The starting design is a nanobody of 124 residues that sits against a DUF721 domain-containing protein from Gammaproteobacteria, mainly through CDR2 and CDR3.

Target: MSNNKPKSLSELLSSPKSQIGQLAARARAKVALTDHIRKGLAPDLAAELINCTLQDDGTLVIRASSPEWATRLRFDSERLLELGRQRHPGATQVKVKVAHPGY

Starting design: QVQLVESGGGLVQTGDSLRLSCAASGRTFSTYVVGWFRQAPGKERELVAAINRSGSLTYYADFAKGRFTISRDNAKNMLYLRMSSLKPEDTAVYYCAASDGLRRNIFALRPDYWGQGTQVTVSS

Structure prediction before any mutation:
């Protein structure tokens, strides 16, 4: 009797209640945070910052392209935290890691 | 907005120790990442050591590890470099430098402020 049509991919990506829509929203937030942090950095540091995420415990995770660039970013973690708090005032600490290759 | 003046350089012999000081004048020394650079004749200026704003993290070039110690005293606006086991290849003009951190990357040889330098000469 009542046969609902499957939602389109566009509708699923737009829905805040679907699992796919929630994943899409998290991806957009990750890109926005990463772009925000990069804008506060010198161009050479920004180029080697791969992504940023905010964990539920308030940890801002910054991922660098290599151990050397992670060391350089980590050197002023206080400033990184200040930048992150401009977008997410609840951020409490920064951890800088090397981005892992996508296996 | 910060002036940096190095002191403590001189002529020493191989194996000696030497302590460099950098006096900063200005109200905001504690807001800078600071470090020591050196330049030997005919060579490019190179980072020796750096220390973050609070003093909790330090960096040393490979040639400095185990022989040199960087420290800062934010209450006195002072930066120090203790050098031990000095070698003739450590002969250089040593510069104190300050950077506002991530926008002026101290690792890229472009800090905001430089001192005038102090000569260290290590004889064989």
């Amino acid at each position: 009797m009542s046969n609902n049509k499957p939602k389109s991919l566009s509708e699923l990506l737009s829905s805040p209640k679907s699992q796919i829509g929630q994943l899409a929203a998290r991806a957009r937030a990750k890109v926005a945070l990463t772009d925000h942090i990069r804008k506060g950095l010198a161009p050479d540091l920004a180029a080697e910052l791969i992504n940023c995420t905010l964990q539920d415990d308030g940890t801002l995770v910054i991922r660098a392209s290599s151990p050397e660039w992670a060391t350089r970013l980590r050197f002023d973690s206080e400033r990184l935290l200040e930048l992150g708090r401009q977008r997410h005032p609840g951020a409490t600490q920064v951890k800088v890691k090397v981005a892992h290759p996508g296996y | 907005q910060v002036q940096l003046v190095e002191s403590g350089g001189g002529l020493v012999q191989t194996g000696d120790s030497l302590r460099l000081s950098c006096a900063a004048s200005g109200r905001t020394f504690s807001t800078y990442v600071v470090g020591w650079f050196r330049q030997a004749p005919g060579k490019e200026r190179e980072l020796v050591a750096a220390i973050n704003r609070s003093g909790s993290l330090t960096y040393y070039a490979d040639f400095a590890k185990g022989r040199f110690t960087i420290s800062r005293d934010n209450a006195k606006n002072m930066l120090y470099l203790r050098m031990s086991s000095l070698k003739p290849e450590d002969t250089a003009v040593y510069y104190c430098a300050a950077s506002d951190g991530l926008r002026r990357n101290i690792f890229a040889l472009r800090p905001d402020y430089w001192g005038q330098g102090t000569q260290v000469t290590v004889s064989s």

Residues are numbered sequentially along each chain, not by an antibody scheme. Every structure and every effect on binding here is predicted by computer, not measured.

The binder's Val33, Ala50, Asn52, Leu57, Tyr59 and Phe107 gather around Phe75, which projects from a target helix. Binder Arg53 forms a salt bridge with target Asp76, while CDR3 hydrogen-bonds to the target's Lys39, Ala42 and Asp44. Mutations are always in the binder, and each mutant is built on and compared with the reference, the best design so far.

The first mutant is p.Ile51Pro/p.Asp100His. Ile51 in CDR2 grazes target Phe75, and Asp100 in CDR3 has no steady partner. Predicted affinity falls sharply, and the complex cannot be modelled reliably. Proline removes a backbone NH and may distort the strand that carries Ala50 and Asn52, although the histidine could also be responsible.

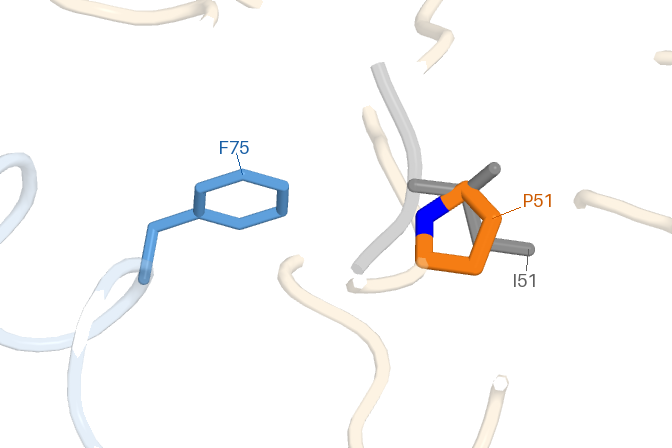
Position 51 in p.Ile51Pro beside target Phe75, with the old side chain gray, the new one orange and target residues blue. Only one of the repeated predictions is pictured each time, with dashes for its possible hydrogen bonds; the text counts only contacts that most of the models share.

In p.Val33Lys/p.Leu57Val/p.Phe107Leu, all three old residues rest against target Phe75, and Phe107 also meets target Arg72. Predicted affinity falls, with no dependable pose. Two smaller side chains and an added charge plausibly make a poorer enclosure for an aromatic ring.

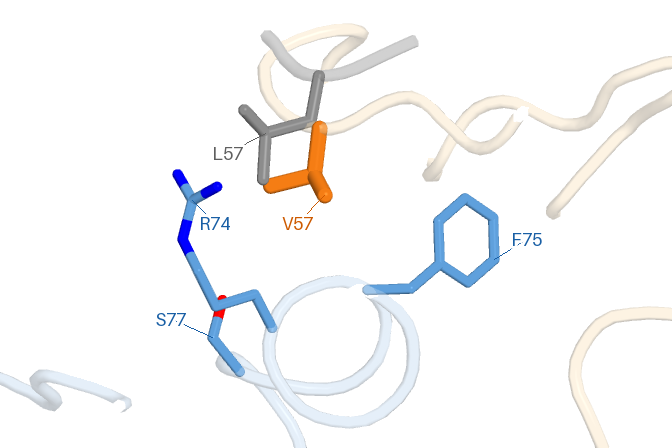
The p.Leu57Val mutation with target Arg74, Phe75 and Ser77.

Next, p.Arg53Tyr/p.Asn105His/p.Phe107Gln alters the salt bridge partner of target Asp76, the asparagine touching target Asp44 and Leu45, and the ring against target Arg72 and Phe75. The result is a large fall in predicted affinity and an uncertain placement. Losing either the charge or the ring could account for it.

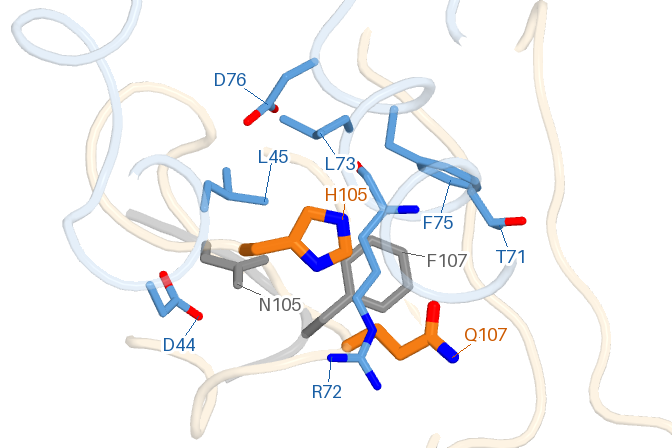
The p.Asn105His and p.Phe107Gln mutations among target Asp44, Leu45, Arg72 and Phe75.

Both mutations in p.Ser99Ala/p.Leu102Arg lie in CDR3. Ser99 has no stable target contact; Leu102 leans on target Arg79 and shares a backbone hydrogen bond with target Ala42. Predicted affinity rises, and this mutant becomes the reference. Ala99 remains out of contact, while Arg102 keeps both interactions despite the like charge of Arg79. Binder Arg53 gains target Glu78 and leaves the vicinity of Arg79, and Ala50 loses Phe75. These shifts offer no clear explanation for the gain.

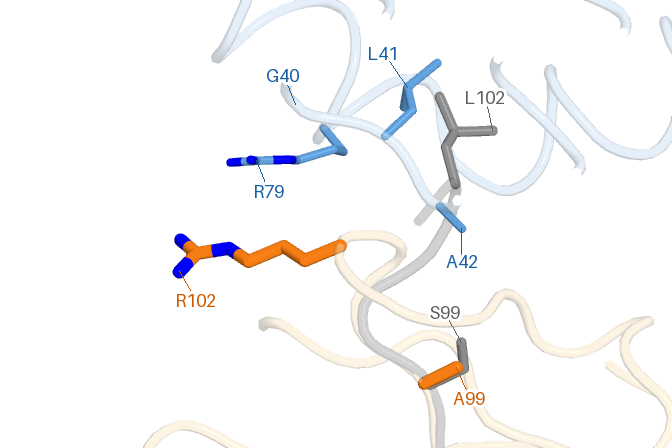
The p.Leu102Arg and p.Ser99Ala mutations near target Ala42 and Arg79, with the old binder laid onto the new pose.

Mutant p.Val33Ile/p.Arg104Tyr enlarges the CDR1 valine beside target Phe75 and replaces an arginine that skims target Ala42. Predicted affinity falls. Ile33 reaches both Phe75 and Asp76 of the target, and Tyr104 is as peripheral as the arginine. Binder Ala50 regains Phe75 and Arg53 pairs with Asp76, so the added contacts leave the loss unexplained.

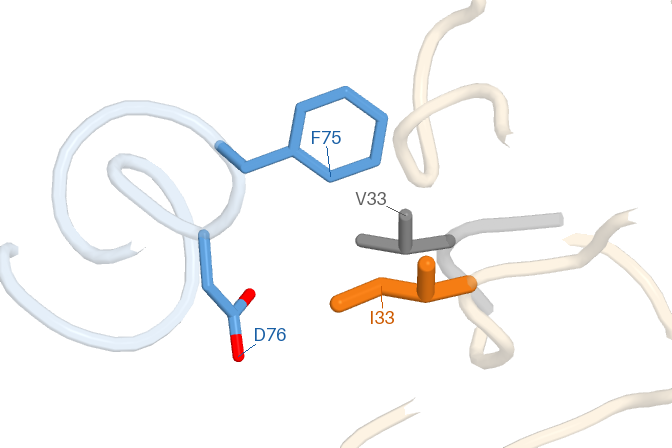
The p.Val33Ile mutation with target Phe75 and Asp76.

With p.Leu57Met/p.Arg104Tyr/p.Asn105Asp, the same substitution at 104 joins two others. Leu57 lies against target Arg74 and Phe75, and Asn105 hydrogen-bonds to target Asp44 while touching Leu45. Predicted affinity rises, and all three mutations enter the reference. Met57 retains the leucine's contacts, and Tyr104 still just brushes Ala42. Asp105 keeps Leu45 but trades the hydrogen bond for a salt bridge with target Arg72. Elsewhere, binder Val33 and Arg53 engage Asp76, and Ala50 returns to Phe75. The new charge pair is an attractive explanation, though it is not tested alone.

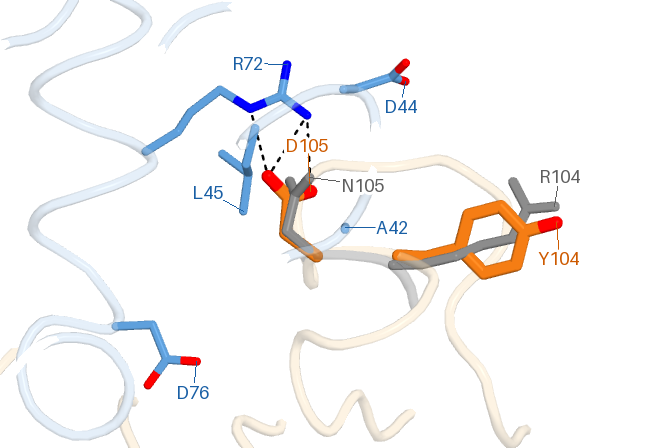
The p.Asn105Asp and p.Arg104Tyr mutations with target Ala42, Asp44, Leu45 and Arg72.

In the reference, Ser54 hydrogen-bonds to target Glu78 through both backbone and side chain, and Ile106 touches target Phe75. For p.Ser54Arg/p.Ile106Tyr, predicted affinity falls steeply and no trustworthy pose emerges. Arginine could in principle pair with glutamate, but it may be too long to replace the serine's close bond. The tyrosine may also crowd Phe75.

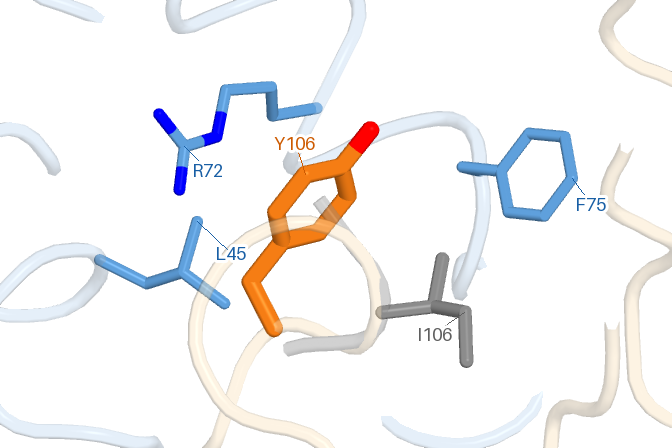
The p.Ile106Tyr mutation, laid onto the reference pose, with target Leu45, Arg72 and Phe75.

Mutant p.Ser54Phe/p.Gly101Pro changes that serine again, along with the glycine whose backbone bonds to the backbone of target Ala42. There is a large fall in predicted affinity, and the binder's position is unresolved. Phenylalanine has no hydroxyl to offer Glu78, and proline probably restricts the shape CDR3 can take.

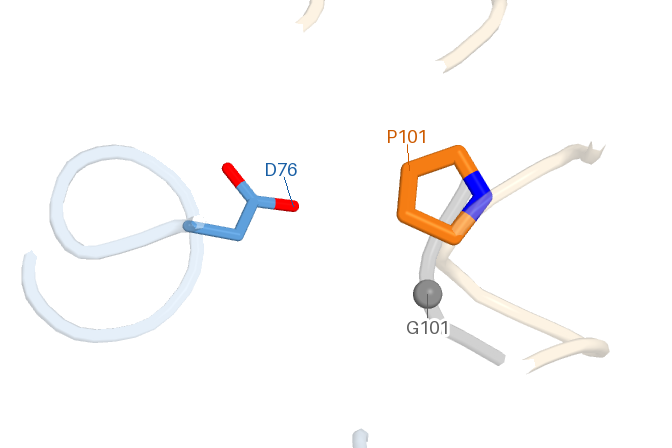
The p.Gly101Pro mutation near target Asp76.

The pair p.Tyr59Arg/p.Tyr104Phe replaces a ring resting on target Phe75 and trims a residue at the edge of target Ala42. Predicted affinity falls. Arg59 gives up Phe75 for a salt bridge with target Glu68, Phe104 stays marginal, and binder Val33 and Ile106 lose Asp76 and Phe75 respectively. The new bridge apparently does not repay the lost packing.

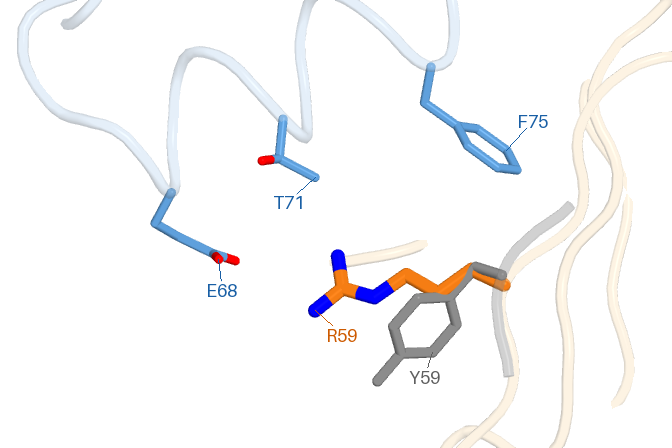
The p.Tyr59Arg mutation with target Glu68, Thr71 and Phe75.

In p.Ala50His/p.Asp100Leu, the alanine sits against target Phe75 and the aspartate lightly contacts target Asp76 and Arg79. Predicted affinity falls a long way, leaving no credible pose. Histidine may not fit the alanine's space, and leucine removes a negative charge near Arg79.

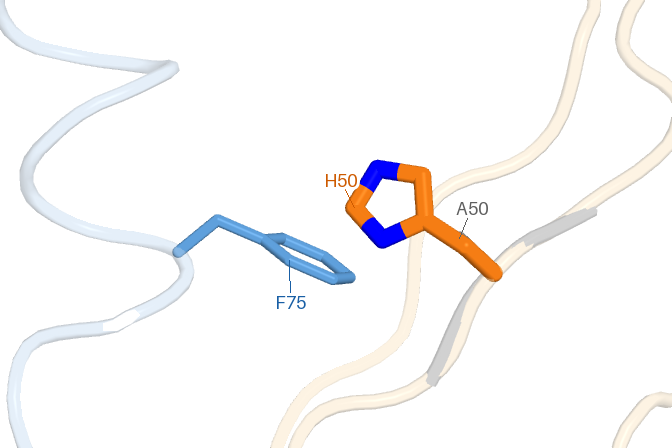
The p.Ala50His mutation, laid onto the reference pose, beside target Phe75.

Mutant p.Tyr59Phe/p.Phe107Met changes two rings that flank target Phe75, the second also touching target Arg72. Although both side chains stay hydrophobic, predicted affinity falls sharply and the pose is uncertain. The flat face of Phe107 or the hydroxyl of Tyr59 may matter beyond simple hydrophobicity.

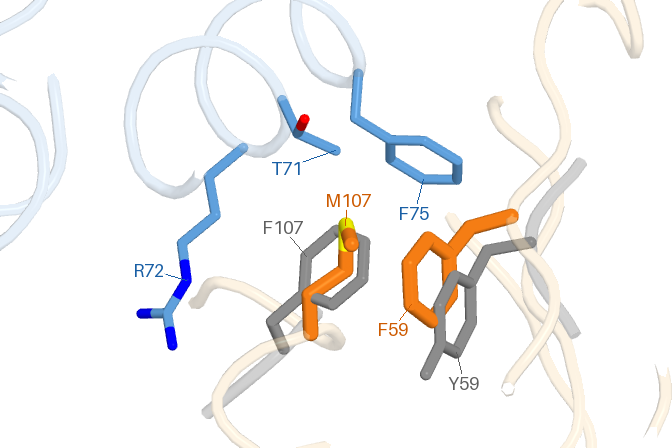
The p.Phe107Met and p.Tyr59Phe mutations with target Thr71, Arg72 and Phe75.

Three charges arrive with p.Met57Glu/p.Gly101Arg/p.Ala108Glu. On the target, Met57 contacts Arg74 and Phe75, Gly101 bonds to Ala42, and Ala108 grazes Arg72. A steep fall in predicted affinity follows, without a reliable model of the complex. Glutamate is probably a poor neighbour for Phe75, and arginine adds bulk where the backbones meet.

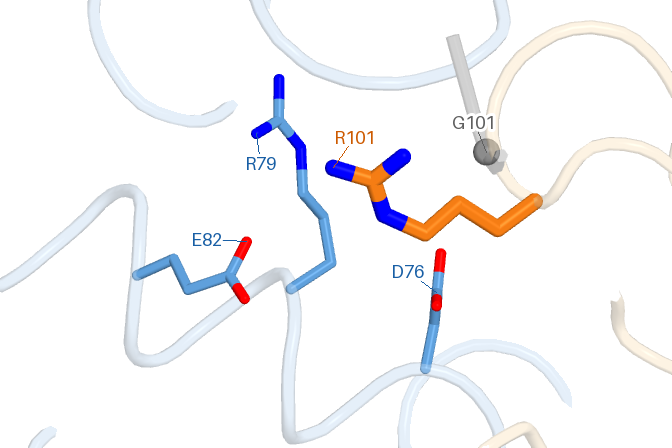
The p.Gly101Arg mutation with target Asp76, Arg79 and Glu82.

Mutant p.Val33Ala/p.Met57Gly/p.Ala108Tyr shrinks two side chains that touch target Phe75 and enlarges the one at the fringe of target Arg72. Predicted affinity falls heavily, and the binder finds no well-defined position. Stripping nonpolar surface from around Phe75 is a likely cause, though the tyrosine may contribute.

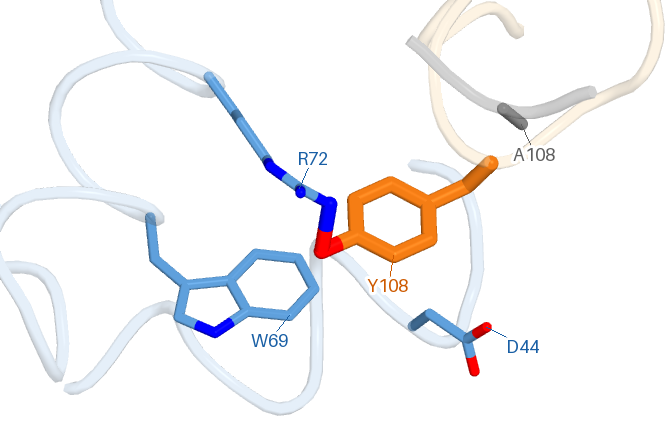
The p.Ala108Tyr mutation with target Asp44, Trp69 and Arg72.

In p.Arg53Ile/p.Tyr59Phe/p.Arg102Lys, Arg53 starts out bridged to target Asp76 and resting on Glu78, Tyr59 is against target Phe75, and Arg102 is near target Arg79. The fall in predicted affinity is large, and the pose is doubtful. Isoleucine cannot complement the acidic residues, but the two milder substitutions cannot be cleared.

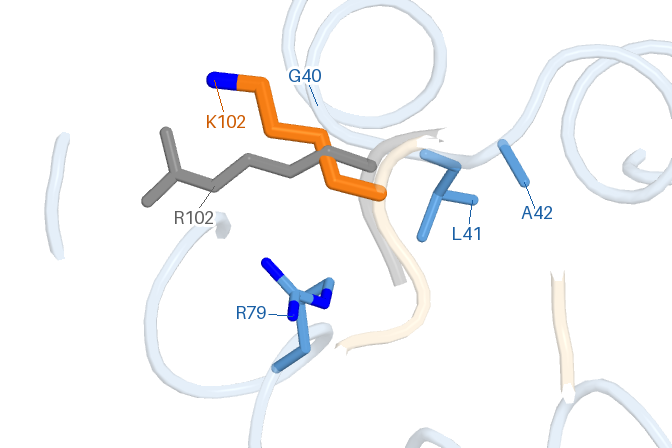
The p.Arg102Lys mutation with target Gly40, Leu41, Ala42 and Arg79.

Mutant p.Arg53Phe/p.Tyr59Leu revisits those two CDR2 positions, facing target Asp76 and Phe75. Predicted affinity again falls far, with no convincing placement. All three replacements of Arg53 remove its charge and fare badly, which suggests the charge matters, although each comes with other mutations.

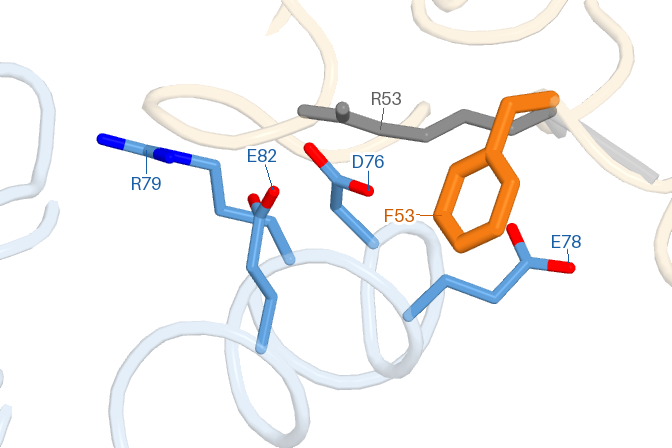
The p.Arg53Phe mutation, laid onto the reference pose, with target Asp76, Glu78, Arg79 and Glu82.

In p.Ala108Ser/p.Leu109Gly, the CDR3 alanine only skims target Arg72 and the leucine has no consistent partner. Predicted affinity rises, making this the reference. Neither new residue adds a contact, and binder Val33 and Ile106 lose target Asp76 and Phe75 respectively. The contacts do not explain the gain; a change in loop shape or flexibility is one possibility.

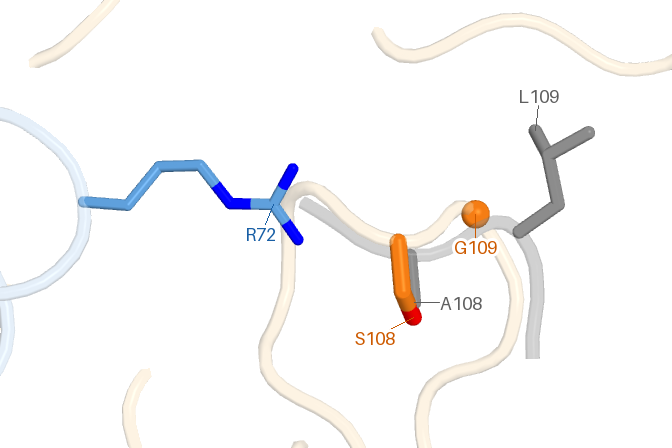
The p.Ala108Ser and p.Leu109Gly mutations near target Arg72.

Mutant p.Tyr59Val/p.Asp105Asn shortens the residue against target Phe75 and reverts the one bridged to target Arg72. Predicted affinity falls sharply. Val59 still touches Phase75's ring, and Asn105 keeps target Leu45 while recovering the hydrogen bond to Asp44. The missing salt bridge fits the earlier gain with aspartate, but the smaller valine may share the blame.

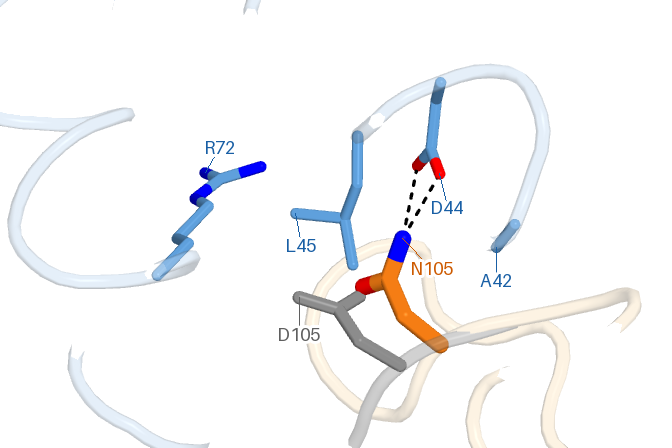
The p.Asp105Asn mutation with target Ala42, Asp44, Leu45 and Arg72.

In p.Gly101Val/p.Arg102Thr, the glycine holds the backbone bond to target Ala42 and the arginine lies near target Arg79. The outcome is a large fall in predicted affinity. Val101 keeps that bond and adds contacts with target Asp76 and Arg79, Thr102 only brushes Gly40 through Pro43 and Arg79, and binder Arg53 moves off Arg79. Relieving like-charge proximity is evidently not enough; valine may strain the loop, or threonine may cover too little surface.

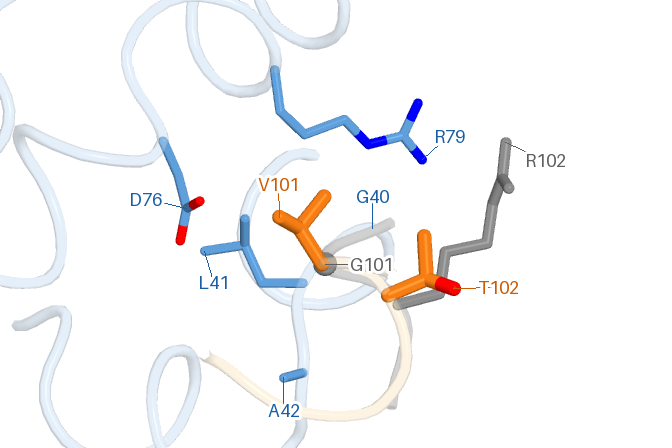
The p.Gly101Val and p.Arg102Thr mutations with target Gly40, Leu41, Ala42, Asp76 and Arg79.

The best design overall is p.Leu57Met/p.Ser99Ala/p.Leu102Arg/p.Arg104Tyr/p.Asn105Asp/p.Ala108Ser/p.Leu109Gly. Its predicted affinity is far above that of the start, and its interface is modelled with moderate confidence.

Final design: QVQLVESGGGLVQTGDSLRLSCAASGRTFSTYVVGWFRQAPGKERELVAAINRSGSMTYYADFAKGRFTISRDNAKNMLYLRMSSLKPEDTAVYYCAAADGRRYDIFSGRPDYWGQGTQVTVSS

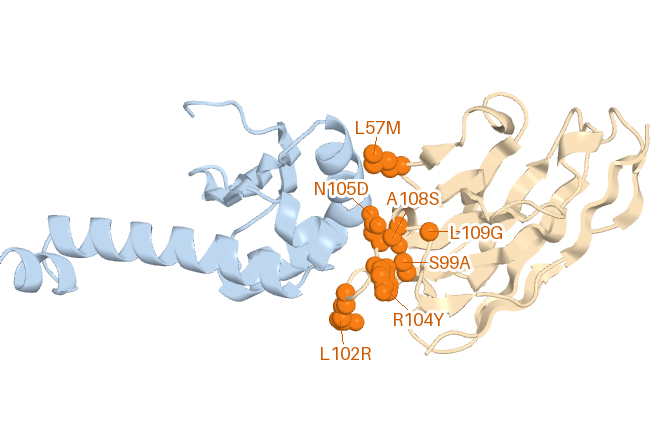
The whole final complex, with the target pale blue, the binder pale orange and side chains that differ from the start as orange spheres.

Because every mutant combines mutations, what this target wants is inferred from patterns. Above all, the predictions favor a snug, uncharged enclosure for target Phe75: small Val33 and Ala50, Asn52, a long nonpolar residue such as methionine at 57, and the rings of Tyr59 and Phe107.

Around that core, they favor matched polar groups. Binder Asp105 pairs with target Arg72, Asn52 and Ser54 hydrogen-bond to target Glu78, and Arg53 lies along the acidic stretch of the helix, ending up bridged to target Glu82. Gly101 meets the target's Ala42 loop backbone to backbone, and arginine is acceptable at 102 despite target Arg79. Small residues at 99, 108 and 109 accompany predicted gains without adding contacts.

The predictions argue against charging, hollowing out or crowding the Phe75 enclosure, replacing either ring, neutralizing 53 or 105, enlarging 54 or 101, and placing proline at 51 or 101. An extra contact or salt bridge does not by itself raise predicted affinity.